# Substitutions in a minibinder against a Caudoviricetes HD domain protein

The target is an HD domain protein from unclassified Caudoviricetes.

Target sequence: MVDKIKEERYSGCNLKRGRGIMLNKEEVYKLIDQVYHSVVLVRKSHEGQLYGNKPYIYHLNQVRDSVINLEFPDTSMCPYGSEDIFYKLEMVALMHDLLEDTEVTSEKLLELGYPEDVVAAIVLVTKVEGLSYTDYLRNIVKDDLAFKVKVADTYCNLTESLKDGNIKRIRKYSMQIEKLYKLRKDAV

Starting binder sequence: MKPTIDYDNLNKRGKKAYNLFLAFAKEAKDPDEAGDFLLRVARYMGFTDEEAEEIVKQYKEEN

Predicted structure:
């Protein structure tokens, strides 16, 4: 509620507090091409992988759509279209499981020309052996791209758990959402 | 039968992308430059390469 009211009060606002950078025509062209190429990459890299009874791309597209439609409390991002952050969120959402589930490496992503902040966010959302789950989330919430994509991913998993009627998963993802926002509040 | 862009049926992402195309097309030197933007926009919207190429072909023929 409060976040929707803030967004409405800021309609037409010049949200210079956000991290987004205003883009010229060529920069928009480059970024929309990169989002398209990330779709191609994840379709190939996750080929044969399932999310429930659906191709994994179903989940990735769900997270992609969710991350640009969710309203975040800091509203530091002026939504949408003319700022680089918009396209970077889509790239991180699409590629967020590449390092976890495929042979794709962060070095390969940099070689392909993806922005360094996009690749860094993908690294942050990749689980590391030996790191407690709370510390993993603490690292995520310090980075704007990683945090927003992790929230979107968790909401998507919660949505699917509700469809499945899986009570344990519903509790898990509901608690994870609360923990993400609590850790984010403590970190900023 | 032929792939077309139906603005009213686009989702939020598609509508924003098409509006960017319209803005760029107003400043384009010629239909070829505008068509290059439209190709990338159509692919971003989720059209296949074949569908996007046909959409761009129709655009260039009409402009």
């Amino acid at each position: 509620m409060v976040d929707k009211i803030k967004e409405e009060r800021y309609s037409g606002c010049n949200l210079k507090r956000g991290r987004g950078i205003m883009l010229n025509k060529e920069e928009v062209y480059k970024l929309i091409d990169q989002v398209y190429h990330s779709v191609v990459l994840v379709r190939k890299s996750h080929e044969g992988q399932l999310y429930g009874n659906k191709p994994y791309i179903y989940h990735l597209n769900q997270v992609r759509d969710s991350v640009i439609n969710l309203e975040f409390p800091d509203t530091s991002m002026c939504p949408y279209g003319s700022e680089d952050i918009f396209y970077k969120l889509e790239m991180v959402a699409l590629m967020h499981d590449l390092l976890e589930d495929t042979e794709v490496t962060s070095e390969k992503l940099l070689e392909l020309g993806y922005p360094e902040d996009v690749v860094a966010a993908i690294v942050l959302v990749t689980k590391v052996e030996g790191l407690s789950y709370t510390d993993y989330l603490r690292n995520i919430v310090k980075d704007d791209l990683a945090f927003k994509v992790k929230v979107a991913d968790t909401y998507c998993n919660l949505t699917e758990s509700l469809k499945d009627g899986n009570i344990k998963r519903i509790r898990k993802y509901s608690m994870q959402i609360e923990k993400l926002y609590k850790l984010r509040k403590d970190a900023v | 039968m032929k792939p077309t862009i139906d603005y009213d049926n686009l989702n939020k992402r598609g509508k924003k992308a098409y509006n960017l195309f319209l803005a760029f097309a107003k400043e384009a030197k010629d239909p070829d430059e505008a068509g290059d933007f439209l190709l990338r926009v159509a692919r971003y919207m989720g059209f296949t390469d074949e569908e996007a190429e046909e959409i761009v072909k129709q655009y260039k023929e009409e402009n």

All structures and binding effects described here are computed predictions, and none has been measured.

## Arginine 13 to valine, phenylalanine 24 to leucine, glutamate 33 to methionine

The first mutant changes three positions in the starting binder, the initial baseline. In helix 1, Arg13 forms salt bridges with target Asp65 and Glu90 and lies against the like-charged target Arg64, while Phe24 packs against target Lys25 and Val28. Glu33, in helix 2, grazes target Lys25.

This sequence is predicted to bind more loosely and is not retained. No reliable binding mode emerges. Valine cannot form salt bridges, but the three effects are not separable here.

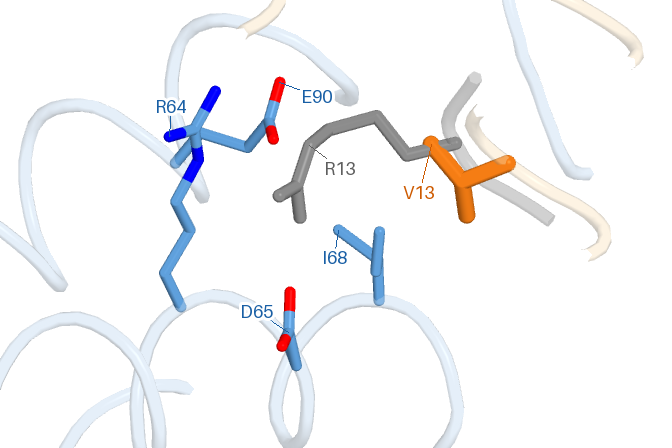
Binder arginine 13 to valine beside target Arg64, Asp65 and Glu90, with the old side chain gray, the new one orange and target residues blue. Each close-up shows one of several predicted models, with close polar atoms joined by dashes; the text counts only contacts that most of the models share.

## Arginine 13 to phenylalanine

This substitution alone replaces the binder's partner for target Asp65 and Glu90 with an aromatic ring.

The mutant is probably a worse binder and is discarded. Its placement on the target is uncertain, suggesting that this baseline relies on the charge pairing and that the ring does not compensate.

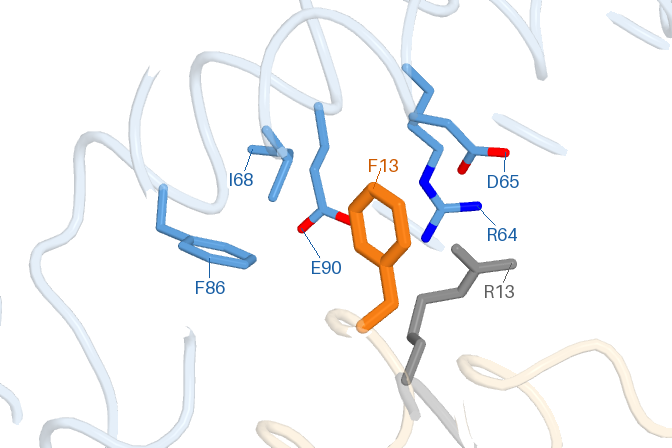
Binder arginine 13 to phenylalanine, with target Arg64, Asp65, Phe86 and Glu90.

## Tyrosine 44 to valine

Binder Tyr44, in helix 2, packs against target Ile32, Val35, Tyr87 and Glu90 and hydrogen-bonds to that glutamate.

The mutant's predicted engagement with the target weakens, so tyrosine stays. The model finds no dependable pose. Valine is probably too short to fill this largely hydrophobic site, and it has no hydroxyl for the hydrogen bond.

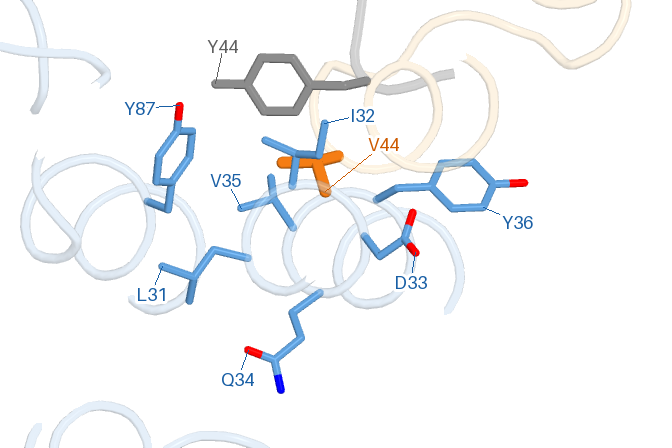
Binder tyrosine 44 to valine, with target Ile32, Val35, Tyr36 and Tyr87.

## Arginine 40 to valine

Binder Arg40, in helix 2, rests against target Tyr29 and forms a salt bridge with target Asp33.

The computed outcome is a loss of binding, and the baseline stands. No well-defined complex results, so the cause is unclear. Valine removes both reach and charge, but this does not establish that either is required.

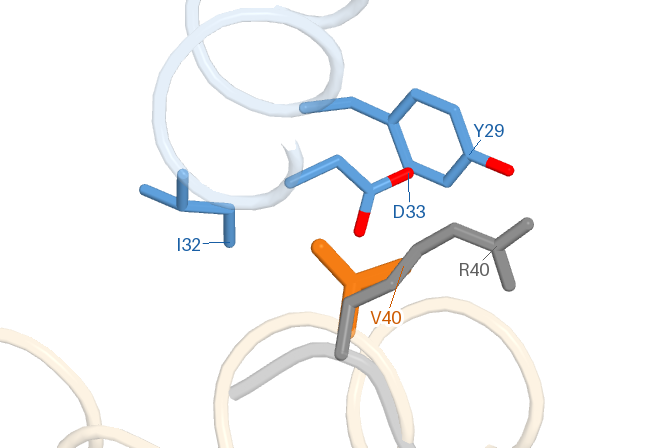
Binder arginine 40 to valine, with target Tyr29, Ile32 and Asp33.

## Phenylalanine 24 to leucine

This substitution, now made alone, shrinks the binder side chain that contacts target Lys25 and Val28.

With leucine in place, the binder is expected to grip about as tightly as the baseline, which is kept. Leu24 still contacts target Lys25, while binder Leu20 takes up the packing against target Val28. That exchange may offset the missing ring.

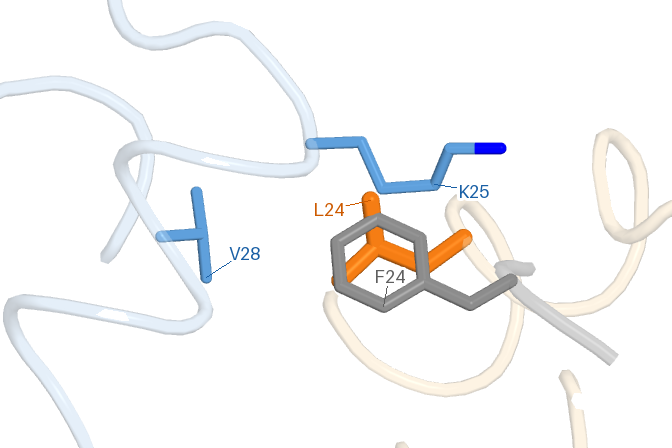
Binder phenylalanine 24 to leucine, with target Lys25 and Val28.

## Leucine 20 to phenylalanine

Binder Leu20, in helix 1, makes only marginal contact with target Val28 and Tyr87 in the baseline.

The sequence containing phenylalanine is predicted to bind more loosely and is dropped. It cannot be placed with confidence. A broad, rigid ring may fit poorly here, although the sparse original contacts offer little explanation.

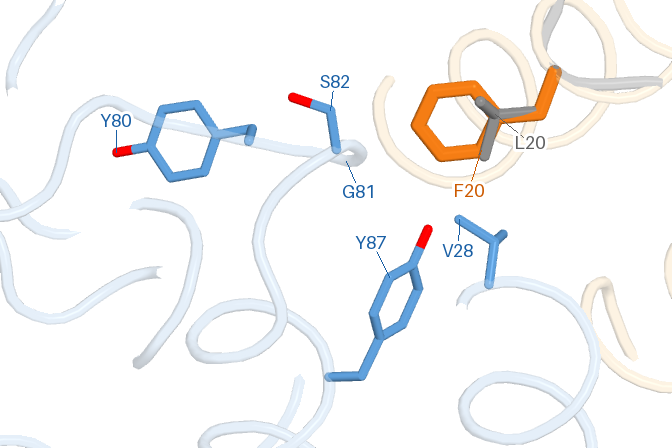
Binder leucine 20 to phenylalanine, with target Val28, Tyr80 and Tyr87.

## Lysine 16 to phenylalanine, phenylalanine 24 to isoleucine, proline 31 to lysine

In helix 1, binder Lys16 lies against target Tyr80, and Phe24 against target Lys25 and Val28. Binder Pro31, in helix 2, has no consistent target contact.

The combination is probably neutral for binding and is not adopted. The binder repositions, with Phe16 against target Phe86 and Tyr87, Ile24 against target Tyr80, and Lys31 still without a partner. The new aromatic packing may balance the contacts given up.

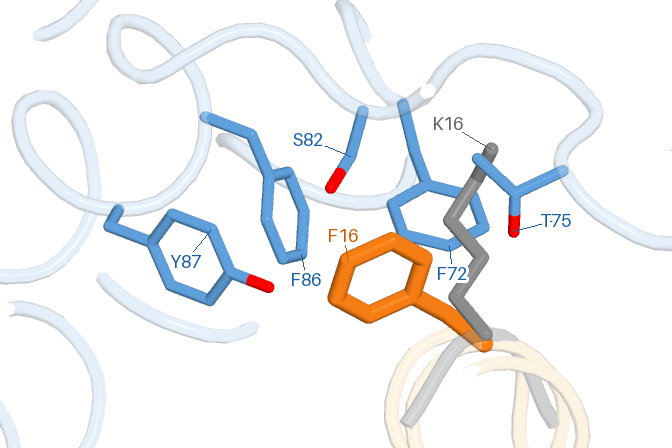
Binder lysine 16 to phenylalanine, with target Phe72, Phe86 and Tyr87.

## Glutamate 33 to methionine, valine 41 to isoleucine, arginine 43 to lysine

All three positions lie in binder helix 2. Glu33 and Val41 brush target Lys25 and Ile32, respectively, and Arg43 packs against target Tyr36.

Predicted engagement fades, and the baseline is unchanged. The complex is too uncertain to assign contacts. The mutant removes an acid near a target lysine and reshapes two other side chains, any of which could contribute.

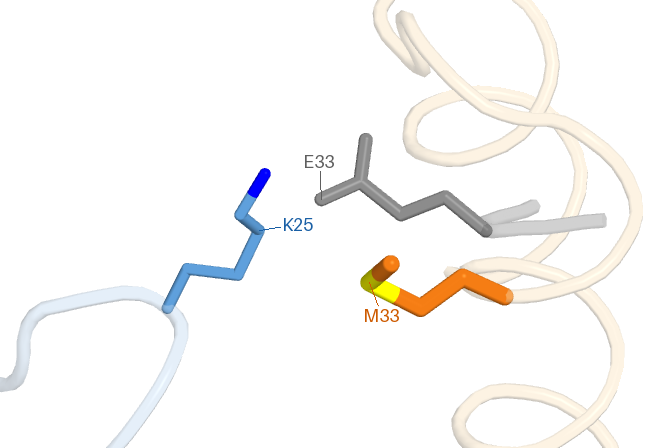
Binder glutamate 33 to methionine, with target Lys25.

## Arginine 13 to isoleucine, glutamate 33 to glutamine, arginine 40 to lysine

Binder Arg13 pairs with target Asp65 and Glu90, Glu33 sits near target Lys25, and Arg40 contacts target Tyr29 and Asp33.

The modelled result is weaker binding, so none of these substitutions is kept. No credible pose is obtained. This agrees with the earlier position 13 mutants, although the other two changes may also matter.

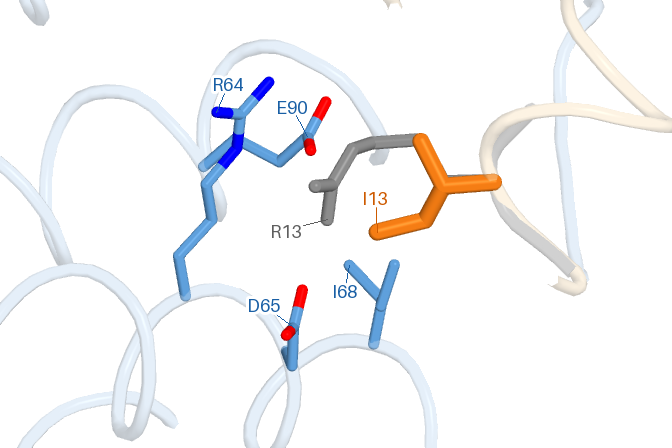
Binder arginine 13 to isoleucine, with target Arg64, Asp65, Ile68 and Glu90.

## Arginine 40 to proline

Proline here replaces the binder side chain that contacts target Tyr29 and bridges to target Asp33.

The resulting binder is expected to hold the target about as tightly as the baseline, and arginine is retained. The pose moves, leaving Pro40 in only light contact with target Tyr29 and Ile32. The salt bridge thus appears dispensable in this arrangement. The contacts do not explain why proline is tolerated when valine is not.

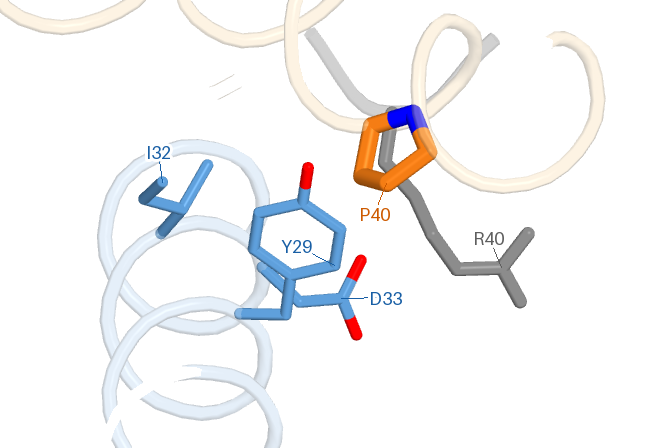
Binder arginine 40 to proline, with target Tyr29, Ile32 and Asp33.

## Phenylalanine 37 to leucine

Binder Phe37, in helix 2, packs against target Tyr29.

The sequence containing leucine is predicted to bind much more tightly and becomes the baseline. The pose shifts, and Leu37 keeps the packing while adding a backbone hydrogen bond to target Tyr29. Binder Val41 also reaches this tyrosine, while Arg40 loses its packing against target Asp33. The smaller side chain probably lets helix 2 seat more closely around the target's ring.

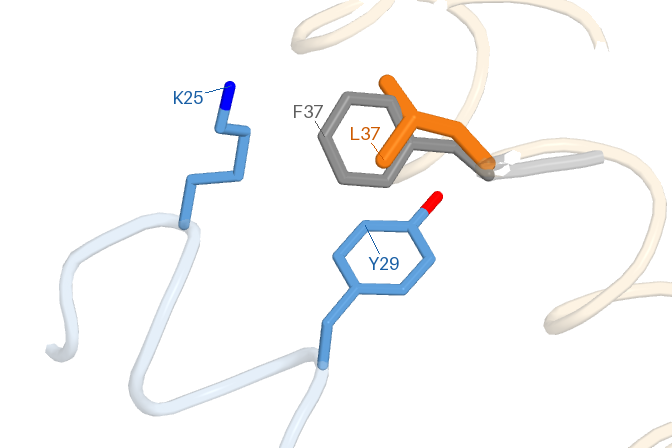
Binder phenylalanine 37 to leucine, with target Lys25 and Tyr29.

## Leucine 20 to arginine

In the Leu37 baseline, binder Leu20 packs against target Tyr10 and Val28.

The mutant is probably a better binder and is carried forward. In an adjusted pose, Arg20 forms a salt bridge with target Glu83, hydrogen-bonds to the backbone of target Leu23 and lies against target Met22. Binder Phe24 gains contacts with target Asn24 and Val28. A long, flexible, positive side chain apparently reaches polar loop groups that neither leucine nor phenylalanine can satisfy.

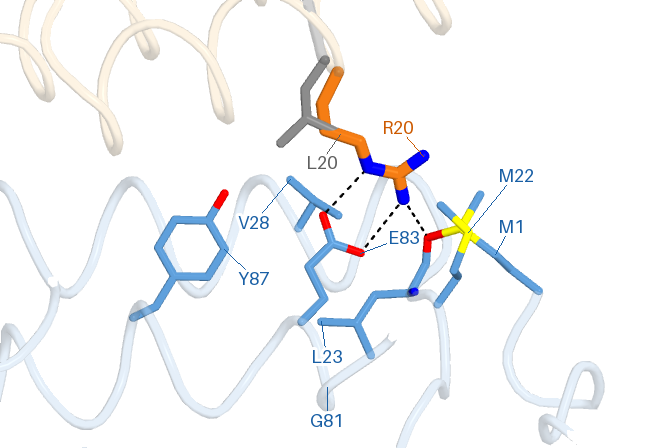
Binder leucine 20 to arginine, with target Met22, Leu23, Val28 and Glu83.

## Arginine 13 to alanine

Binder Arg13 now packs against target Arg64 and Ile68 and retains its salt bridge with target Asp65.

Predicted engagement falls sharply, and the baseline keeps arginine. The mutant has no well-supported pose. In this background, the surrounding contacts seem unable to cover the loss of the long, charged side chain.

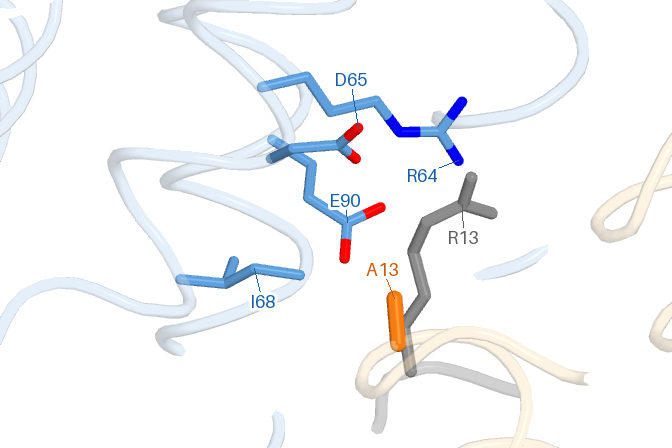
Binder arginine 13 to alanine, with target Arg64, Asp65, Ile68 and Glu90.

## Lysine 16 to phenylalanine, alanine 23 to isoleucine

In helix 1, binder Lys16 now rests against target Phe86, while Ala23 has no persistent target contact.

The computed outcome is improved binding, and both substitutions enter the baseline. Phe16 packs against target Glu83, Phe86 and Tyr87, and Ile23 reaches target Glu7. Binder Lys12 takes over contact with target Ile68 from Arg13, which now packs against target Glu90. Added nonpolar contact plausibly explains the gain, but neither substitution is tested alone.

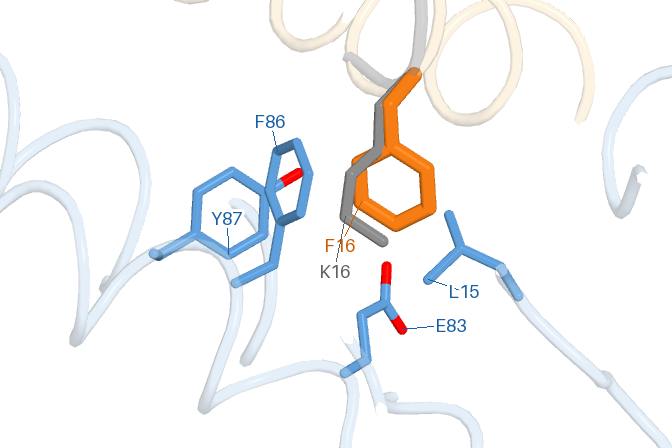
Binder lysine 16 to phenylalanine, with target Glu83, Phe86 and Tyr87.

## Asparagine 9 to leucine, arginine 13 to alanine, lysine 26 to glutamate

Binder Asn9, in a loop, and Lys26, in helix 1, make no stable target contacts. Arg13 bridges to target Asp65 and packs against target Phe86, Glu90 and the like-charged Arg64.

With these substitutions, the binder is expected to grip more tightly than the baseline, and all three are retained. Leu9 and Glu26 still lack steady contacts, while Ala13 packs against target Ile68 and Phe86. Binder Asn11, Lys12 and Ala17 gain contacts with target Ile68, Phe86 and Tyr87, respectively.

Alanine may let helix 1 settle closer while removing repulsion from target Arg64. Because it previously weakened predicted binding, its tolerance here probably depends on Phe16, Ile23 or the two accompanying substitutions.

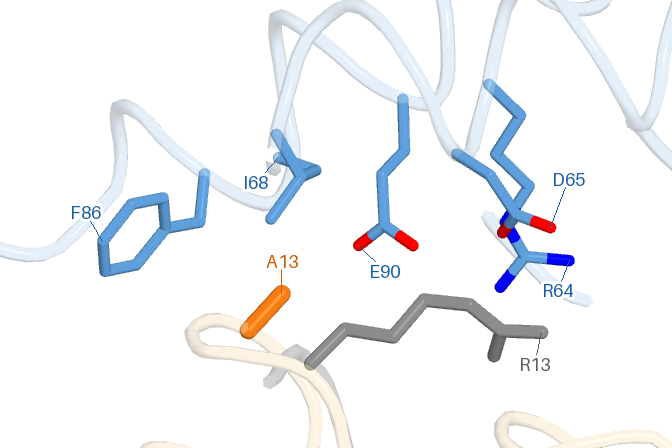
Binder arginine 13 to alanine, with target Arg64, Asp65, Ile68 and Phe86.

## Final design and target preferences

This last mutant is the best design overall, with a confidently modelled interface and far stronger predicted binding than the start. It differs by Leu9, Ala13, Phe16, Arg20, Ile23, Glu26 and Leu37.

Final binder sequence: MKPTIDYDLLNKAGKFAYNRFLIFAEEAKDPDEAGDLLLRVARYMGFTDEEAEEIVKQYKEEN

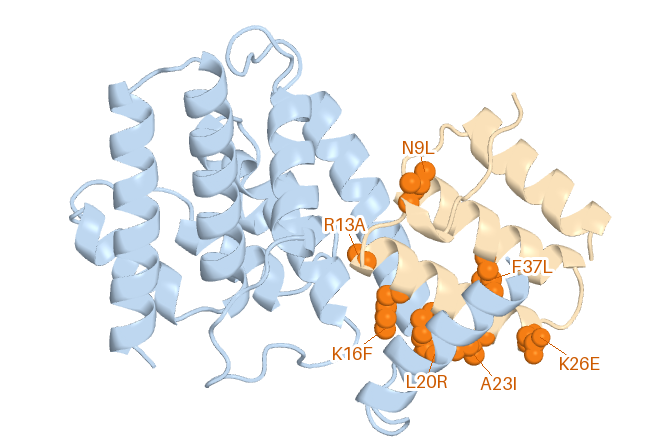
The final complex, with the target pale blue, the binder pale orange and side chains that differ from the start as orange spheres.

On binder helix 2, the predictions favor leucine over phenylalanine at position 37, against target Tyr29, and tyrosine at 44, packing against target Ile32, Val35 and Tyr87 and hydrogen-bonding to target Glu90. Charged side chains complete this face: binder Glu33 pairs with target Lys25, and binder Arg40 and Arg43 with target Asp33.

On helix 1, they favor arginine at 20 for target Glu83 and the Leu23 backbone, and a hydrophobic residue at 24 near target Lys25 and Val28. Phenylalanine at 16, against target Phe86, and isoleucine at 23, finally against target Tyr10, are supported as a pair.

The predictions disfavor valine at binder positions 40 and 44 and phenylalanine at 20, each tested in the starting design. They also disfavor removing binder Arg13 in isolation: alanine is favored there only with the other changes, where helix 1 packs against target Ile68, Phe86 and Tyr87.